Q: The target is a eukaryotic methionine aminopeptidase, an enzyme that removes the initial methionine from new proteins. Where does the 70-residue minibinder sit on it?

Target sequence: MADEAKRPCAGGDCSNEAGTLQCPTCLKLGMKDSFFCSQECFGRNWVGYFNPYPNFPYTGPLRPVYPLSAKRTVPKTIPHPDYAADGIPKTSRSLLRPNKVELLDAKAQEGMRTVCRLAREVLDIAAAALRPGITTDEIDEIVHKACIERDSYPSPLNYNHFPKSVCTSVNEVICHGIPDKRVLLDGDIVNLDVTLYHKGYHGDLNETYYVGDRARADPDSVRVVETARECLDAAIQLVKPGALYRDFGNVIEKHAKSRGCSVIRTYVGHGINSVFHAPPNIPHYAKNKAVGECKPGMTFTIEPMVALGKYRDVTWPDNWTSTTIDGKRTAQFEHTLLVTETGVEILTARTANSPGGPIPMPETNGSA

Starting binder: MAYLLFTRKELKEKIEEAFEKGGEESLKKFIEDNDITEAFIESLIIFAKNDYGLSEELLQYLKEYVRRNR

A: The binder's N-terminal loop enters a pocket lined by target His176, Phe276 and His277, where the binder's Met1 backbone hydrogen-bonds to target Asp193 and Asp204. Outside, the binder's first helix meets target Arg93 and Thr315, and its third lies along target Arg265, Thr266 and Arg312 to Val314. Every structure and binding effect here is computed, not measured. Each mutant is built on the incumbent, the best design so far, and compared with it.

Q: What does p.Ala2Pro+p.Asp51Phe do?

A: It is predicted to strengthen binding and becomes the incumbent. In the N-terminal loop, proline keeps alanine's contacts with target Tyr267 and Met305 and adds Cys175 and Gln332, while a backbone hydrogen bond to target Glu303 passes to binder Met1. After the third helix, phenylalanine reaches target Phe56 and Pro317, where aspartate has no steady partner. Both substitutions plausibly bury more nonpolar surface, but their shares cannot be separated.

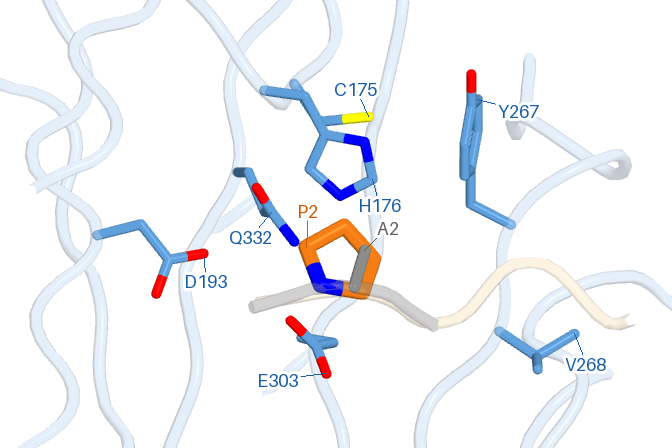
Binder p.Ala2Pro, with the old side chain gray and the new one orange, among blue target residues including Cys175, His176 and Tyr267. Dashes in these pictures mark polar contacts in a single prediction; the text counts only contacts that most of the models share.

Q: How does p.Thr37Lys fare?

A: It ranks far worse, so the incumbent stays. Just before the third helix, threonine rests against target Arg265 and Tyr285, whereas lysine cannot be placed reliably. A long, positive side chain may be unwelcome beside that arginine.

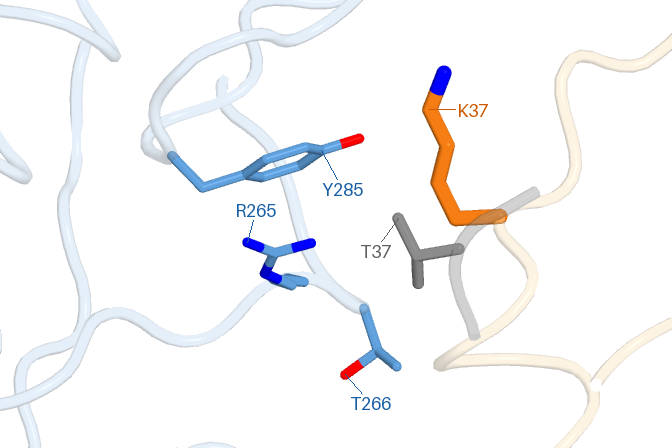
Binder p.Thr37Lys with target Arg265, Thr266 and Tyr285.

Q: And p.Ile46Arg, in the third helix?

A: Computed binding goes up, and the substitution is kept. Isoleucine's contact with target Val314 gives way to a salt bridge with Asp313 and a hydrogen bond to that residue's backbone. These apparently outweigh the like charge of nearby target Arg312. The N-terminal loop also shifts: binder Leu4 gains backbone hydrogen bonds to target Tyr159 and Asn160, while it and Pro2 lose some packing.

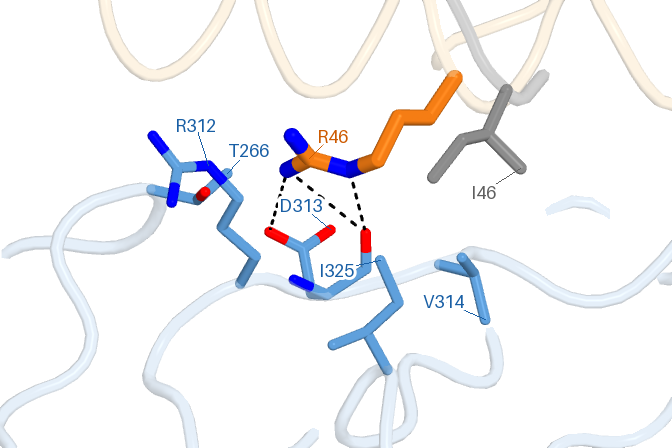
Binder p.Ile46Arg with target Arg312, Asp313 and Val314.

Q: What about p.Asn50His, further along that helix?

A: This mutant ranks worse and is dropped. Histidine retains asparagine's contact with target Phe56 and adds Pro57, so the contacts do not explain the decline.

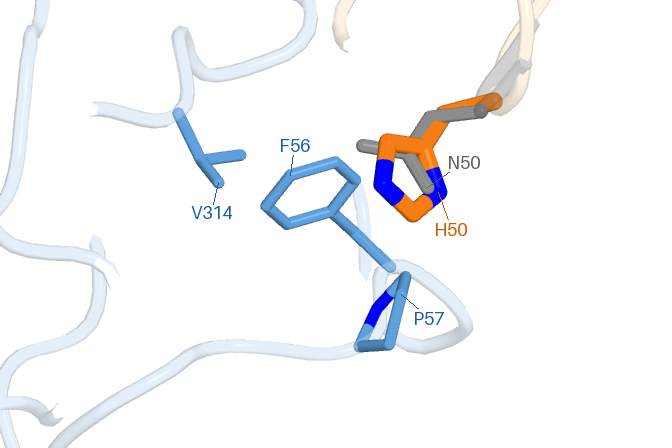
Binder p.Asn50His with target Phe56, Pro57 and Val314.

Q: What happens with p.Met1Ser+p.Ala39Val?

A: Computed binding is about the same, and the incumbent stays. Serine preserves the backbone hydrogen bonds in the pocket and hydrogen-bonds to target His176, but gives up methionine's contacts with Pro156, Tyr159, Cys167 and Trp320. In the third helix, valine adds target Thr266 to alanine's contact with Arg265. The backbone may supply much of the anchoring at position 1, or valine may offset a loss.

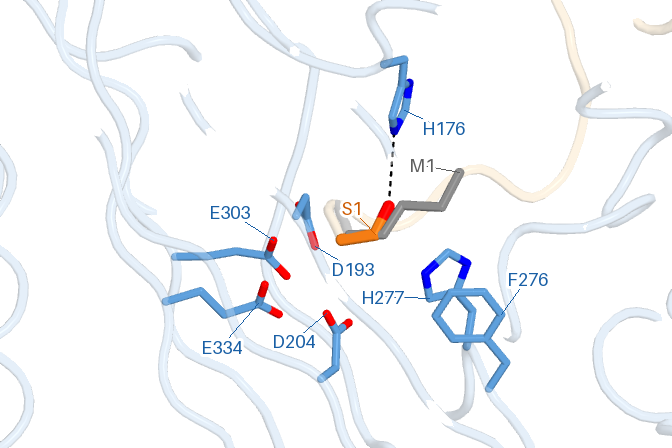
Binder p.Met1Ser with target His176, Asp193, Asp204 and Phe276.

Q: And p.Met1Lys+p.Phe6Thr?

A: The pair is predicted to weaken binding greatly and is discarded. In the incumbent, methionine fills the pocket and phenylalanine, later in the same loop, lies against target Arg93. Neither replacement has a dependable modelled position. Burying lysine's charge could be costly, but so could losing the aromatic ring.

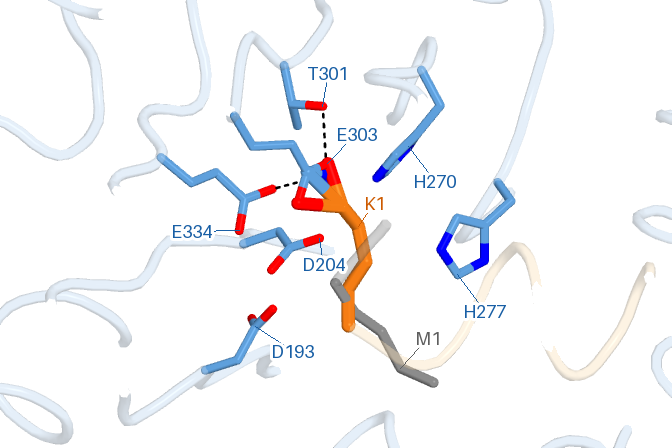
Binder p.Met1Lys with target Asp193, Asp204, Glu303 and Glu334.

Q: How does p.Met1Leu+p.Glu32Gln compare?

A: It ranks far below the incumbent and is not kept. Leucine holds the backbone hydrogen bonds but misses target Tyr159 and Trp320, and binder Leu4 and Leu5 lose backbone bonds to target Tyr159 and Arg93, respectively. In the second helix, glutamine loses only glutamate's faint contact with target Arg97. Branched leucine may disturb the loop in a way small serine does not, though neither substitution is tested alone.

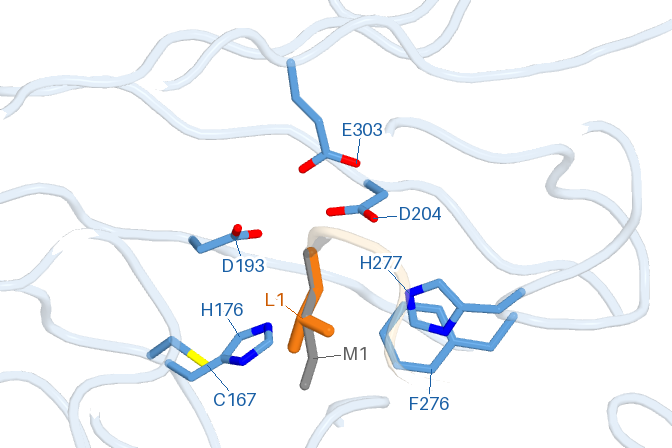
Binder p.Met1Leu with target Cys167, His176, Phe276 and His277.

Q: What comes of p.Lys9Arg+p.Asn34Tyr?

A: This mutant ranks better and takes over as incumbent. In the first helix, arginine keeps lysine's contacts with target Asn319 and adds a hydrogen bond to the Pro317 backbone, a job that suits its guanidinium group. In the second, tyrosine touches target Leu96 as asparagine does. Contacts shift along the N-terminal loop too, including a new backbone bond from binder Leu4 to target His277, so the credit belongs to the pair.

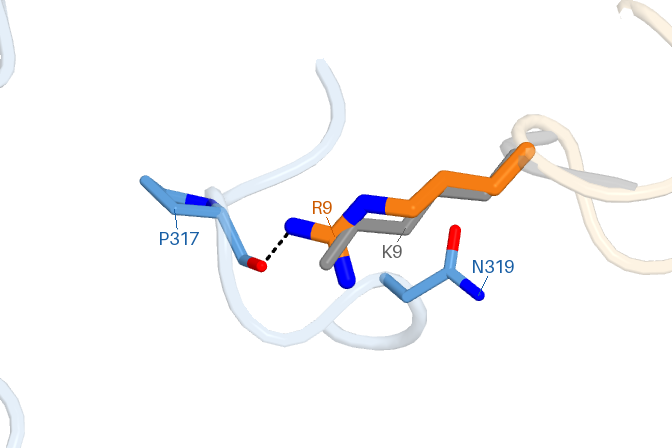
Binder p.Lys9Arg with target Pro317 and Asn319.

Q: And p.Phe40Asn, in the third helix?

A: Computed binding goes down, so phenylalanine stays. Its ring sits against target Thr266, which the smaller, polar asparagine only grazes. Binder Leu4 and Leu5 also lose backbone hydrogen bonds, despite gains at Met1 and Pro2. The ring's bulk may help seat both helix and loop.

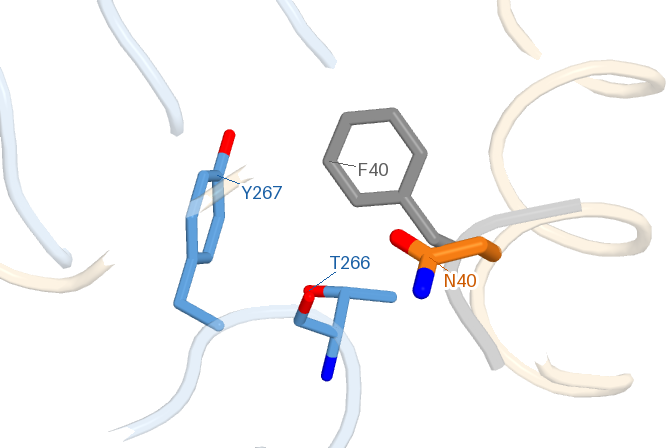
Binder p.Phe40Asn with target Thr266 and Tyr267.

Q: What is the effect of p.Glu10His+p.Asn69Leu?

A: Predicted binding weakens sharply, and both are dropped. In the first helix, glutamate's salt bridge with target Arg93 becomes a hydrogen bond from histidine. Position 69, in the fourth helix, keeps its backbone bond to target Lys289. The lost charge pairing is the likelier cause, though it is not isolated, and binder Leu4 and Glu42 also lose contacts.

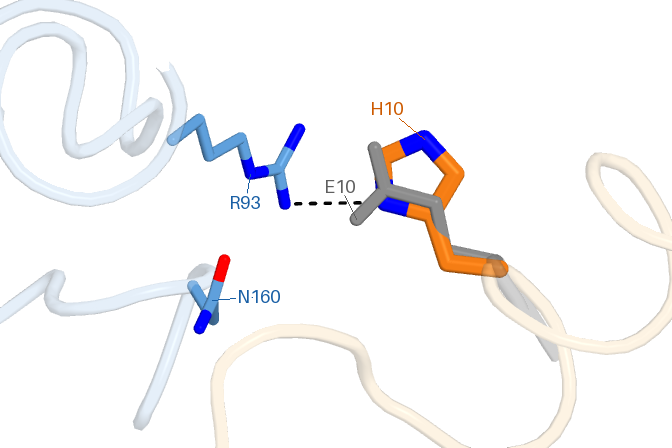
Binder p.Glu10His with target Arg93 and Asn160.

Q: How about p.Arg8Glu, at the start of the first helix?

A: It ranks worse, leaving the incumbent in place. Arginine forms a salt bridge with target Asp313 and hydrogen bonds to Tyr267 and Thr315. Glutamate keeps only the Thr315 bond and brings a negative charge near Asp313, which probably repels it.

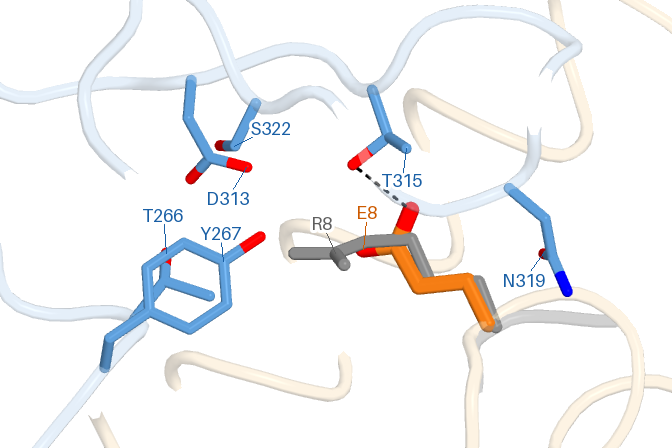
Binder p.Arg8Glu with target Tyr267, Asp313 and Thr315.

Q: And p.Arg8Pro?

A: Proline is predicted to strengthen binding and is carried forward. It gives up arginine's polar bonds and nestles against target Thr315 and Asn319, while binder Tyr34 loses touch with target Leu96. The salt bridge is therefore dispensable, which points to repulsion as glutamate's problem. Proline often suits a helix's first turn and may stiffen this junction with the loop.

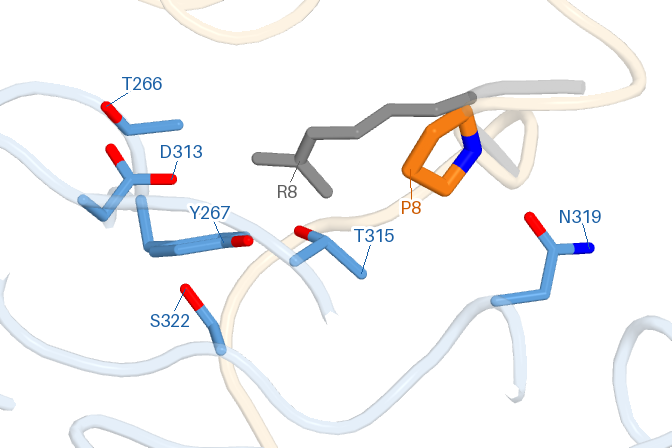
Binder p.Arg8Pro with target Asp313, Thr315 and Asn319.

Q: What does p.Asn50His do on this incumbent?

A: The ranking is essentially unchanged, and asparagine stays. Histidine again adds target Pro57 to the Phe56 contact, while binder Glu38 loses its salt bridge with target Arg265. The extra contact brings no predicted benefit in either background.

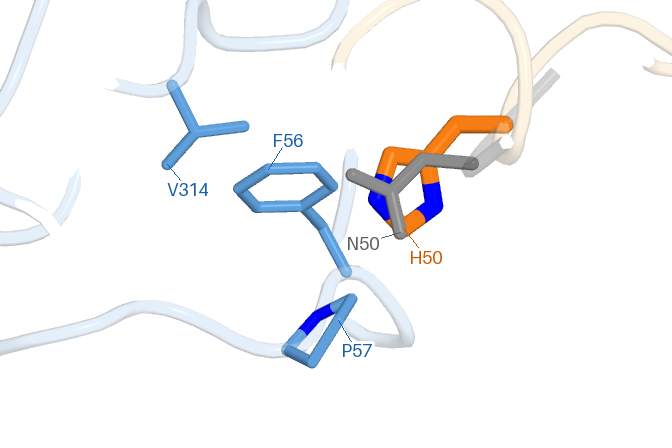
Binder p.Asn50His beside target Phe56, Pro57 and Val314.

Q: What about p.Asp33Glu+p.Arg68Ser?

A: Computed binding holds roughly level, and neither is adopted. In the second helix, aspartate skims target Leu96 and Arg97, and glutamate skims only Leu96. In the fourth, serine brushes target Lys289, where arginine has no lasting contact. Both positions seem peripheral.

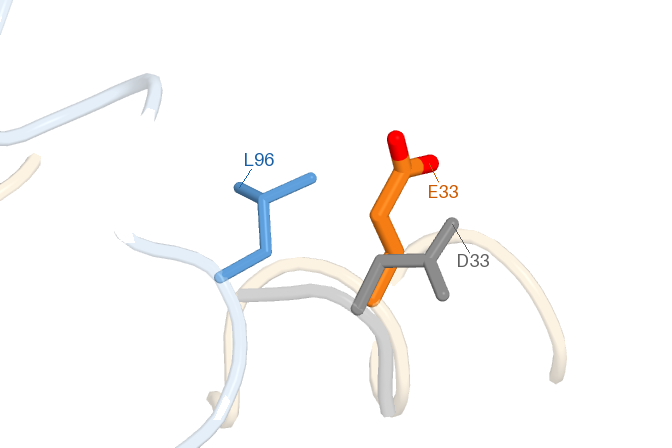
Binder p.Asp33Glu with target Leu96.

Q: How does p.Thr7Leu fare?

A: It ranks far worse, and threonine stays. Both residues lie against target Asn319 and Trp320, just before the binder's first helix, but leucine lacks the hydroxyl and loses the hydrogen bond to Asn319. Binder Leu4 also loses its backbone bonds to target Tyr159 and Asn160, although Pro2 gains packing. Threonine may hold the loop in register.

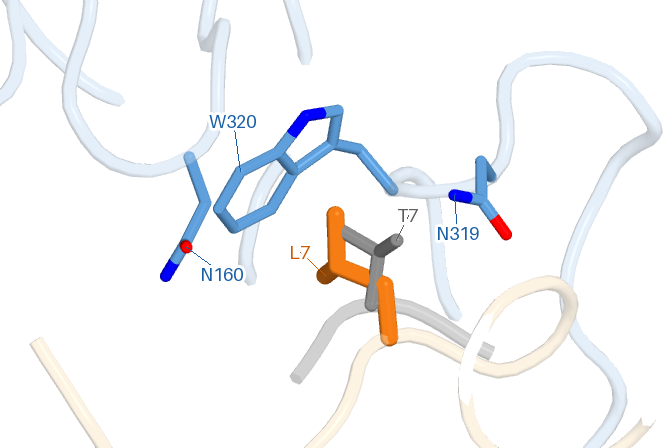
Binder p.Thr7Leu with target Asn160, Asn319 and Trp320.

Q: Which design is best overall?

A: The incumbent carrying p.Ala2Pro+p.Arg8Pro+p.Lys9Arg+p.Asn34Tyr+p.Ile46Arg+p.Asp51Phe. It ranks far better than the start, and its interface is predicted with confidence.

Final binder: MPYLLFTPRELKEKIEEAFEKGGEESLKKFIEDYDITEAFIESLIRFAKNFYGLSEELLQYLKEYVRRNR

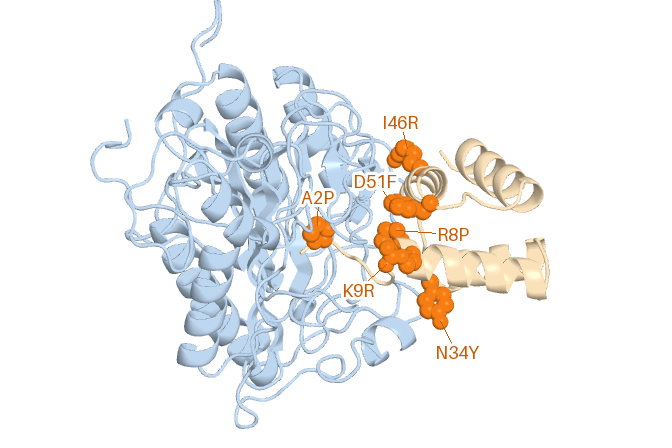
The whole final complex, with the target pale blue, the binder pale orange and side chains that differ from the start as orange spheres.

Q: What does this target want from a binder?

A: The predictions favor an N-terminal loop threaded into the pocket and held by backbone hydrogen bonds from binder Met1, Tyr3, Leu4 and Leu5. Methionine suits position 1, with serine apparently tolerated. Where the loop meets the first helix, they favor hydrogen-bonding Thr7, rigid Pro8 and probably an acid at position 10, facing target Arg93. Along the third helix, they favor bulky, nonpolar Phe40 and an arginine at position 46 that reaches target Asp313. Binder Pro2 and Phe51 add nonpolar contact and Arg9 a hydrogen bond, though these, like Tyr34, have support only from paired substitutions.

The predictions argue against glutamate at binder position 8, lysine at 37, leucine at 7 and asparagine at 40, and they give no reason for histidine at 50. Lysine and leucine at position 1 also look best avoided, although each is seen only alongside another substitution.